Antibody recognition of a cupin barrel protein

A glutamate follows directly on an aspartate in one loop of the target, making them a pair of acidic neighbors. The target is the cupin 2 conserved barrel domain protein of Methanosphaerula palustris, and the sequence used may represent one domain of it. The binder was an antibody Fv, with heavy (HC) and light (LC) chains each numbered sequentially. Every structure and binding effect described here was predicted by computation, and none was measured.

Target sequence: MIYDTATSPYIRVMDNSLLCELIHPGKTQDDIKIRYRLAHVFVLKGESTLPRLLKNSAEVYYMIRGQGLMHIDEQADSIDAGQAVVIPAGSVQFISNTGEKDLEFLAIVDPMWDKADEICIPCNR

Starting Fv: VH: QVQLKQSGPGLVQPGGSLSITCTVSGFSLTNYYVHWVRQSPGKGLEWLGVIEDDGDTDYNTPFTSRLSINKDNSKSQVFFKMNSLQSNDTAIYYCARGGAGNPLLLSYWGQGTLVTVSA VL: DIQMTQSPVILSVSPGERVSFSCRASQSIEEFLHWYQQRTNGSPRLLIKYVNILMSGIPSRFSGSGSGTDFTLSINSVESEDIADYYCQQTYEDHVTFGAGTKLELK

In silico complex, binder last:
């Protein structure tokens, strides 16, 4: 089974990133044995995602292109292409694009992303 | 290491003024909110106000006429001033830093400053 | 402003007992409810954020539940170090409000 960003939509999601959901085991009729959600994400030049957390799922970002400042709870660290970061369940997180190009990364949510698991801290404010 | 250190303690006559300096380290005042909360003996926590990263302030309604919060970013200091104190203003006064993702969530607290308003 | 009502004012328990603290908001605050612990002569410390997410270093005997207007903090087996005042706080609106607190004491 091949999933392709060329045939799947990018949407602006609640945290202000542009996200293409490639694989979600709960949204396919196929019995795929993986339990995580895979998405391809852009944070445009000059933008940041909004602070959010997942109560029960961890996230992994793998950086494909660009430079960012990754915030996890009270810590902030630079992150560049070729690096990965683990965001524990329950951690408040957001990423800022600090580079001159669009920030591009894969986002893995394990267990798979569920809307009810997410708190977007400023999104309804 | 994030720290908030308060000047203290104070003895104030009725009708007098209170000034507390909160000196911070381990973070920049240009990036974080600093809140003020007091605690009366036998009473709960009462939010007094906040100075935001950009210097804007917001005060709890009962205090708007007598409370002033200012800061000096270069000295890493926040200044709390309250006027017209009465005996029911006797309390422990705290400064506290808001969180990076939620600036209203009070993640780090100062040691508190006991202020006594005596007749 | 959103009013936070905590009950009871005092909880008296024996070591090892389960205890629950109640916090009620005057309007829905969704899950923007947090718990603080303050031991005698100490500053408050953030214990639980967003109803049920324990801060780092907080023992697993603490738990939280609820949503909307009714929230509960629980300790499933009270230890002597848990003797403290407990406060709920909402961050749903910009003017932060705290409950009046519940004192936990040992019999």
């Amino acid at each position: 089974m091949i999933y392709d960003t060329a045939t799947s939509p990018y949407i602006r999601v609640m945290d202000n990133s542009l996200l293409c959901e490639l694989i979600h085991p709960g949204k396919t009729q196929d019995d795929i044995k993986i339990r995580y959600r895979l998405a391809h994400v852009f944070v445009l030049k000059g933008e940041s995602t909004l602070p959010r957390l997942l109560k029960n799922s961890a996230e992994v970002y793998y950086m494909i292109r660009g430079q960012g400042l990754m915030h996890i709870d009270e810590q902030a660290d630079s992150i560049d292409a070729g690096q990965a970061v683990v965001i524990p369940a329950g951690s408040v997180q957001f990423i800022s694009n600090t580079g001159e190009k669009d920030l591009e990364f894969l986002a893995i949510v394990d267990p798979m992303w569920d809307k009810a698991d997410e708190i977007c801290i400023p999104c309804n404010r | 290491q994030v720290q908030l250190k308060q000047s203290g303690p104070g003895l104030v006559q009725p009708g007098g003024s209170l000034s507390i300096t909160c000196t911070v380290s381990g973070f920049s005042l240009t990036n974080y909110y600093v809140h003020w909360v007091r605690q009366s003996p036998g009473k709960g926590l009462e939010w007094l106000g906040v100075i935001e990263d950009d210097g804007d302030t917001d005060y709890n309604t009962p205090f708007t006429s007598r409370l002033s919060i200012n800061k000096d970013n270069s000295k890493s200091q926040v200044f709390f001033k309250m006027n017209s104190l009465q005996s029911n203003d006797t309390a422990i006064y705290y400064c506290a830093r808001g969180g990076a993702g939620n600036p209203l969530l009070l993640s780090y607290w100062g040691q508190g400053t006991l202020v006594t308003v005596s007749a | 402003d959103i009013q936070m009502t905590q009950s009871p004012v005092i909880l008296s328990v024996s070591p090892g007992e389960r205890v629950s603290f109640s916090c009620r908001a005057s309007q829905s605050i969704e899950e923007f409810l947090h718990w603080y612990q303050q031991r005698t002569n100490g500053s408050p410390r953030l214990l639980i954020k967003y109803v049920n997410i324990l801060m780092s270093g907080i023992p697993s005997r603490f738990s939280g539940s609820g949503s909307g207007t009714d929230f509960t903090l629980s300790i499933n087996s009270v230890e002597s170090e848990d003797i403290a005042d407990y406060y709920c706080q909402q961050t749903y609106e910009d003017h932060v409000t705290f409950g009046a607190g519940t004192k936990l004491e040992l019999k």

Each variant was made from, and compared with, the best design up to that point, called the baseline. The starting Fv, the first baseline, could not be placed reliably on the target.

Tyrosine in place of LC Phe32 was predicted to be damaging. The edit added a hydroxyl to an aromatic ring in CDR-L1, but neither form had a dependable binding geometry, so no contact could explain the result. Phenylalanine stayed.

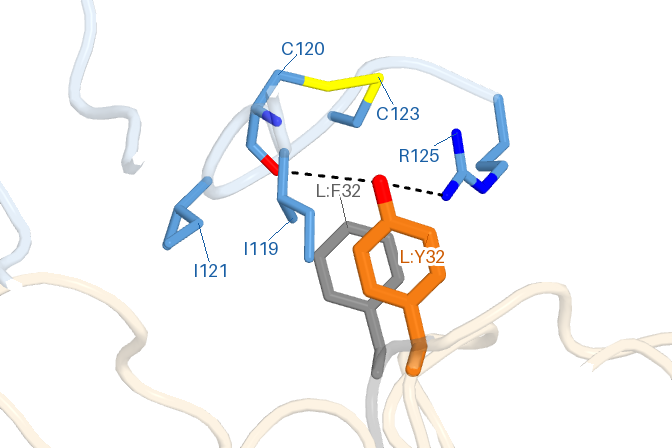
Tyrosine in place of LC Phe32 near target Ile119, Ile121 and Arg125, with the old side chain gray, the new one orange and target residues blue. Throughout, dashed lines are the polar contacts of just the one model drawn; the text counts only contacts that most of the models share.

Tryptophan in place of LC Tyr92, in CDR-L3, was predicted to be tolerated. The larger ring left the placement of the antibody as uncertain as before, and the baseline was unchanged.

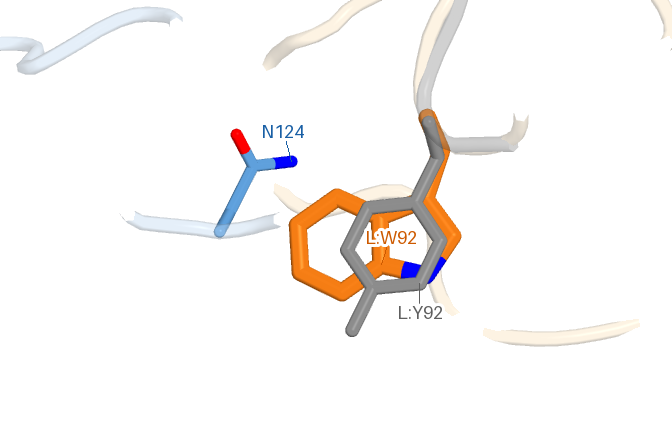
Tryptophan in place of LC Tyr92, with target Asn124.

A variant with leucine in place of LC Lys49 and valine in place of LC Tyr50 was predicted to be damaging. It exchanged a framework charge and the adjoining CDR-L2 ring for aliphatic groups. With the complex still ill defined, the cost could not be traced to a contact or to either edit alone. Both were dropped.

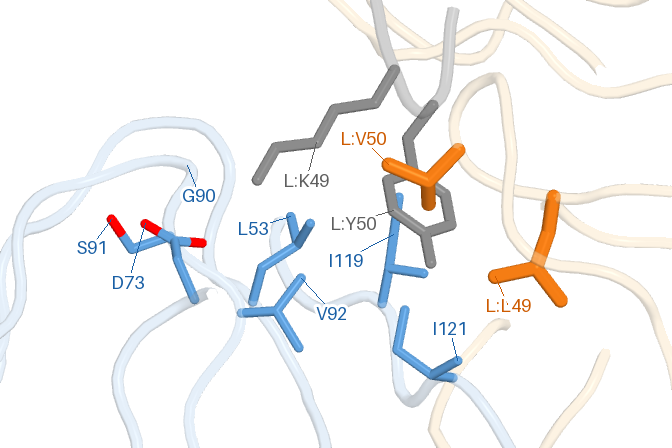
Leucine in place of LC Lys49 and valine in place of LC Tyr50, with target Leu53, Asp73, Gly90, Ile119 and Ile121.

For leucine in place of HC Ala100, in CDR-H3, the prediction was strongly advantageous. A well-defined complex now emerged, in which the leucine lay against target His71 and Phe94, both in strands, and made a backbone hydrogen bond to target Glu74, the loop glutamate. Leucine reaches farther than alanine, and covering those rings with hydrocarbon probably helped to seat the antibody. This variant became the baseline.

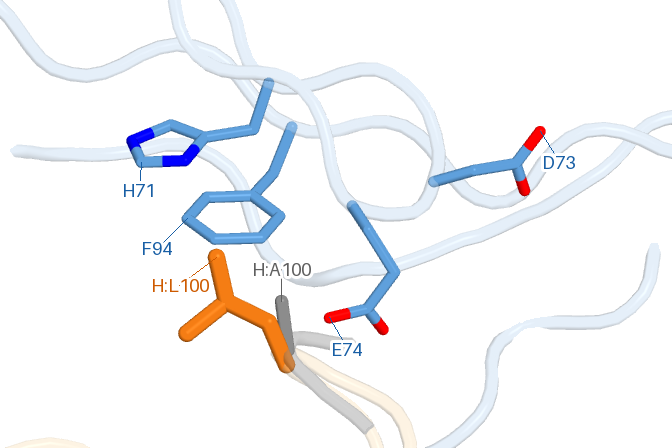
Leucine in place of HC Ala100, with target His71, Asp73, Glu74 and Phe94.

Lysine in place of HC Ser107, together with glutamine in place of LC Glu31, was predicted to be advantageous. HC position 107, in CDR-H3, had no persistent contact with the target in either form. In CDR-L1, the glutamate had formed a salt bridge with target Lys55; the glutamine stayed against that lysine, hydrogen-bonded to it and also met target Ile119. A neutral amide may suit a partly nonpolar surface better than a carboxylate, but the two edits were not tested separately. Both were carried forward.

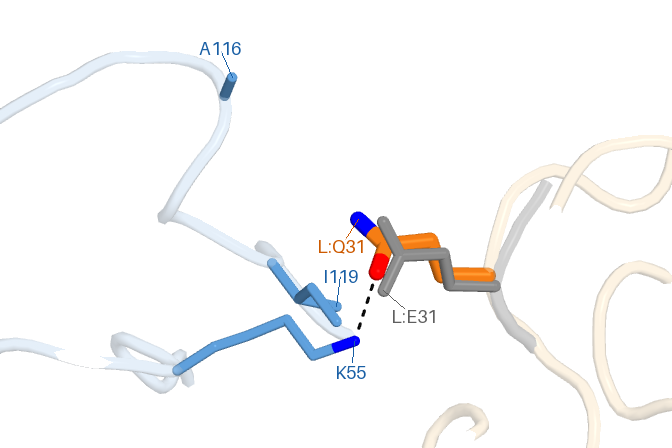
Glutamine in place of LC Glu31, with target Lys55, Ala116 and Ile119.

Threonine in place of HC Arg97 was predicted to be severely damaging. This CDR-H3 arginine had formed a salt bridge with target Glu74, whereas the short, neutral threonine made no lasting contact. The hydrogen bonds from HC Tyr32 and the HC Leu100 backbone to the glutamate also disappeared, as did the contact of HC Asn102 with target Ile121. HC Lys107 took up a salt bridge with Glu74 without rescuing the variant, which suggested that the arginine organized the region as well as supplying charge. It was retained.

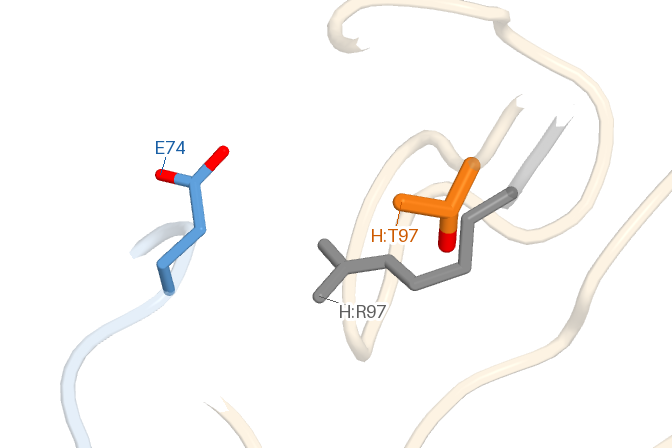
Threonine in place of HC Arg97, with target Glu74.

With aspartate in place of HC Asn102, the predicted effect was advantageous. Both side chains rested against target Ile121, and the aspartate brought a negative charge close to target Glu74, ordinarily a liability. However, HC Lys107 now formed a salt bridge with that glutamate. The new carboxylate may have helped to position the basic residues of CDR-H3, though the contacts did not establish this. The edit entered the baseline.

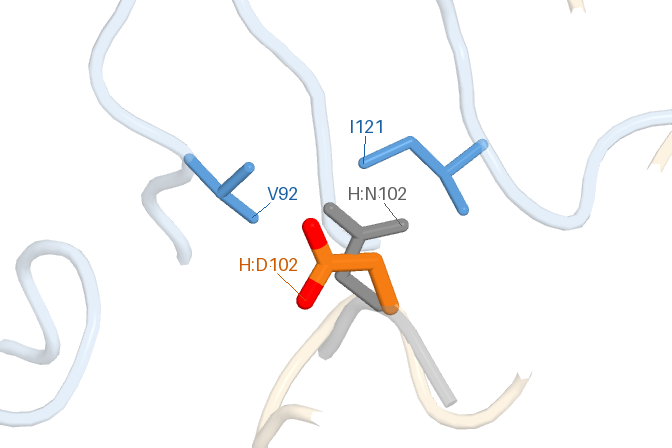
Aspartate in place of HC Asn102, with target Val92 and Ile121.

Aspartate in place of LC Asn52, in CDR-L2, was predicted to be tolerated. A hydrogen bond to target Lys55 became a salt bridge with no net benefit, perhaps because the stronger attraction was offset by the cost of drawing charged groups out of water. The baseline kept asparagine.

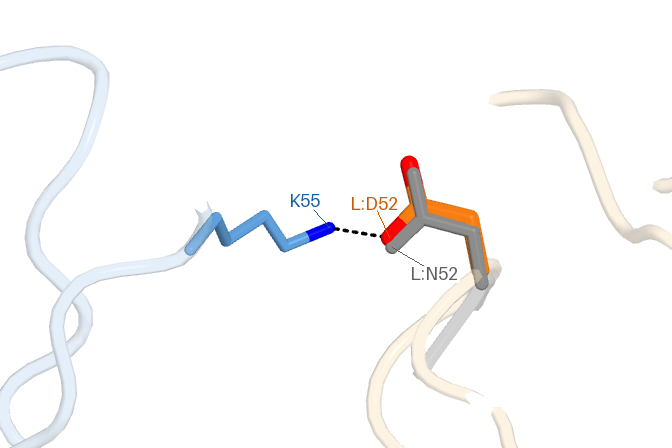
Aspartate in place of LC Asn52, with target Lys55.

The prediction for phenylalanine in place of HC Tyr32, in CDR-H1, was that it would be tolerated. Removing the hydroxyl removed a hydrogen bond to target Glu74 and left the ring only grazing that residue. HC Asp102 also ceased to lie close to the glutamate. The hydrogen bond appeared dispensable, but the edit brought no gain and was not kept.

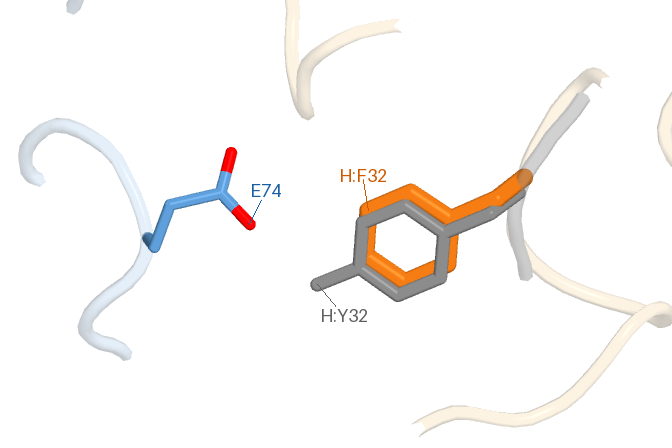
Phenylalanine in place of HC Tyr32, with target Glu74.

Phenylalanine in place of LC Gln31 was predicted to be damaging. The glutamine had hydrogen-bonded to target Lys55 while lying against target Ile119, and the ring made only glancing contact with either. Glutamate had also engaged the lysine, so this position seemed to suit a flexible side chain with a polar tip. Glutamine remained.

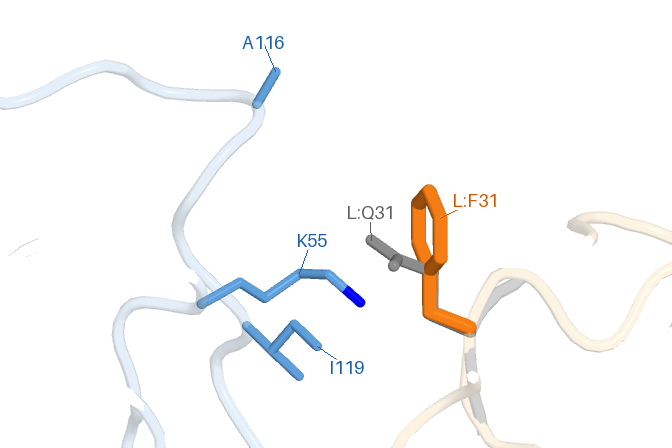
Phenylalanine in place of LC Gln31, with target Lys55, Ala116 and Ile119.

Serine in place of HC Asp56, combined with aspartate in place of LC Asn52, was predicted to be tolerated. HC position 56, in CDR-H2, made no regular contact with the target as either residue, and the LC aspartate again turned a hydrogen bond to target Lys55 into a salt bridge. Since the LC edit had been neutral alone, the serine apparently mattered little. Neither was adopted.

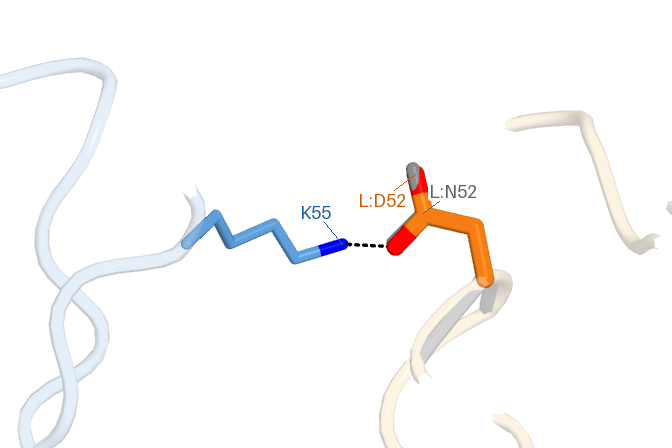
Aspartate in place of LC Asn52 in the two-edit variant, with target Lys55.

A variant carrying tyrosine in place of HC Gly99 and isoleucine in place of LC Tyr50 was predicted to be highly damaging. In CDR-H3, the new ring pressed against target Glu74, which the glycine had only brushed, and the glutamate lost its hydrogen bond to HC Tyr32 and its salt bridge to HC Lys107. LC Tyr50 had spanned target Leu53, Ile119 and Ile121. Isoleucine kept the backbone hydrogen bond to target Lys55 and lay against Lys55 and Ile119, but gave up Leu53 and Ile121. Crowding at the glutamate, poorer nonpolar coverage or both could have been responsible, and the baseline stood.

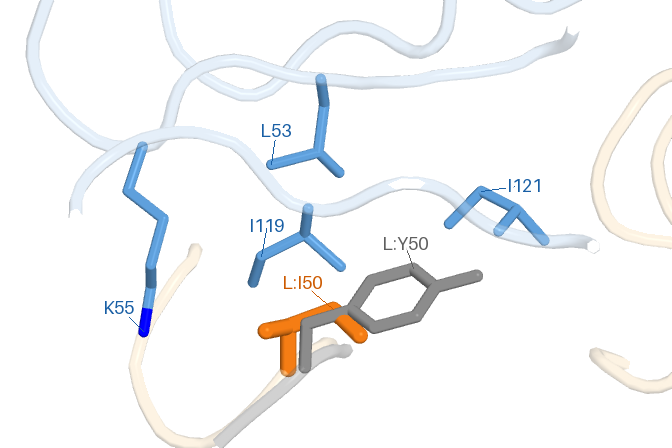
Isoleucine in place of LC Tyr50, with target Leu53, Lys55, Ile119 and Ile121.

Serine in place of LC Asn52 was predicted to be tolerated. It preserved the hydrogen bond to target Lys55. Amide, carboxylate and hydroxyl had all performed alike here, suggesting that a small polar partner for the lysine was sufficient. Asparagine stayed in the baseline.

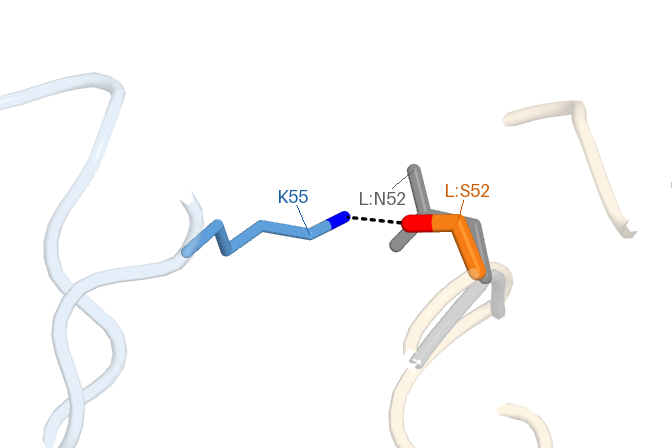
Serine in place of LC Asn52, with target Lys55.

When lysine stood in place of LC Glu30, in CDR-L1, the edit was predicted to be damaging. The glutamate had made only marginal contact with target Arg125. The lysine hydrogen-bonded to the backbone of target Asn124, while Arg125 gained a backbone hydrogen bond with LC Thr91 and a salt bridge with LC Asp94. These added contacts did not explain the decline, although a positive charge near the arginine may have been unfavorable. The edit was discarded.

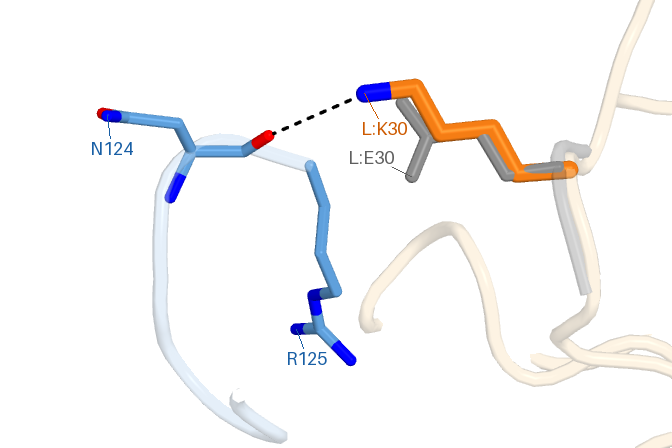
Lysine in place of LC Glu30, with target Asn124 and Arg125.

Isoleucine in place of HC Gly101, in CDR-H3, was predicted to be damaging. The glycine had skimmed target Pro51, Val92, Phe94 and Ile121, and the isoleucine made fuller contact with Pro51, Asp73, Val92 and Phe94. Yet HC Leu100 lost its backbone hydrogen bond to target Glu74, and HC Asp102 left Ile121. The branched side chain probably gained its contacts by displacing its neighbors in the loop, and glycine was kept.

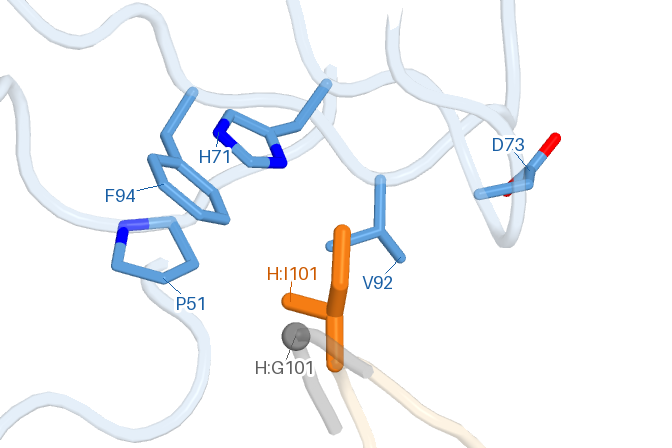
Isoleucine in place of HC Gly101, with target Pro51, His71, Asp73, Val92 and Phe94.

Arginine in place of HC Asp102 was predicted to be very damaging. The aspartate had sat against target Ile121 and near target Glu74, so reversing its charge might have seemed helpful, but the complex could no longer be modelled reliably. Asparagine and aspartate had both fitted here. Arginine may have been too long, or may have overloaded a loop that already held HC Arg97 and Lys107 with positive charge. The baseline kept aspartate.

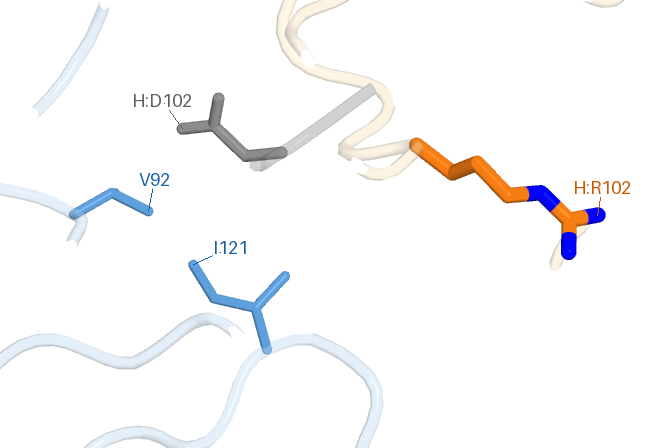
Arginine in place of HC Asp102, laid onto the earlier design's pose, with target Val92 and Ile121.

Arginine in place of LC Lys49 was predicted to be tolerated. It retained the lysine's hydrogen bond to the backbone of target Gly90 but not its salt bridge with target Asp73. Elsewhere, LC Ile53 lost contact with Gly90, LC Tyr92 shifted from target Arg125 to Asn124, LC Phe32 also met Asn124, and LC Thr91 gained a backbone hydrogen bond with Arg125. Gains and losses apparently balanced, and lysine remained.

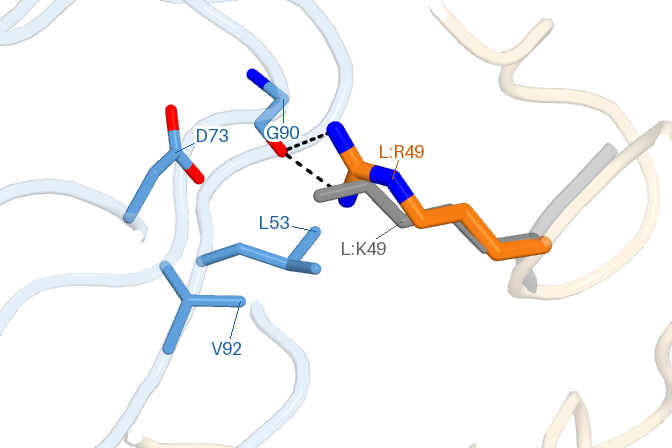
Arginine in place of LC Lys49, with target Leu53, Asp73, Gly90 and Val92.

The best design overall was the baseline that combined HC Leu100, HC Asp102, HC Lys107 and LC Gln31. It was predicted to bind far better than the starting Fv, through an interface modelled with confidence.

Final Fv: VH: QVQLKQSGPGLVQPGGSLSITCTVSGFSLTNYYVHWVRQSPGKGLEWLGVIEDDGDTDYNTPFTSRLSINKDNSKSQVFFKMNSLQSNDTAIYYCARGGLGDPLLLKYWGQGTLVTVSA VL: DIQMTQSPVILSVSPGERVSFSCRASQSIEQFLHWYQQRTNGSPRLLIKYVNILMSGIPSRFSGSGSGTDFTLSINSVESEDIADYYCQQTYEDHVTFGAGTKLELK

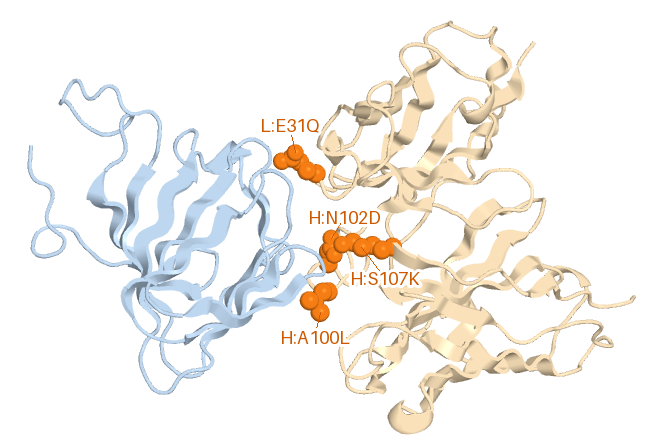
The whole final complex, with the target pale blue, the binder pale orange and the side chains that differ from the start as orange spheres.

On the heavy chain, the predictions favored a CDR-H3 arranged around target Glu74. This meant arginine at HC 97 for the salt bridge, leucine at HC 100 against target Phe94, glycine at HC 101 and a short acidic side chain at HC 102 beside target Ile121. HC Lys107 also paired with the glutamate, though its own contribution was never isolated, and the hydroxyl of HC Tyr32 was optional.

On the light chain, the favored design covered target Leu53, Ile119, Ile121 and Arg125 with LC Phe32, Tyr50, Ile53 and Tyr92. It met target Lys55 with a flexible polar residue at LC 31 and a small polar one at LC 52, and had a basic residue at LC 49 beside target Gly90. The predictions argued against giving up HC Arg97, adding bulk at HC 101, placing a ring at LC 31, or putting a long basic side chain at HC 102 or LC 30. They also disfavored both paired edits that replaced LC Tyr50. Added contacts were no guarantee of better predicted binding, least of all when they disturbed the CDR-H3 arrangement around Glu74.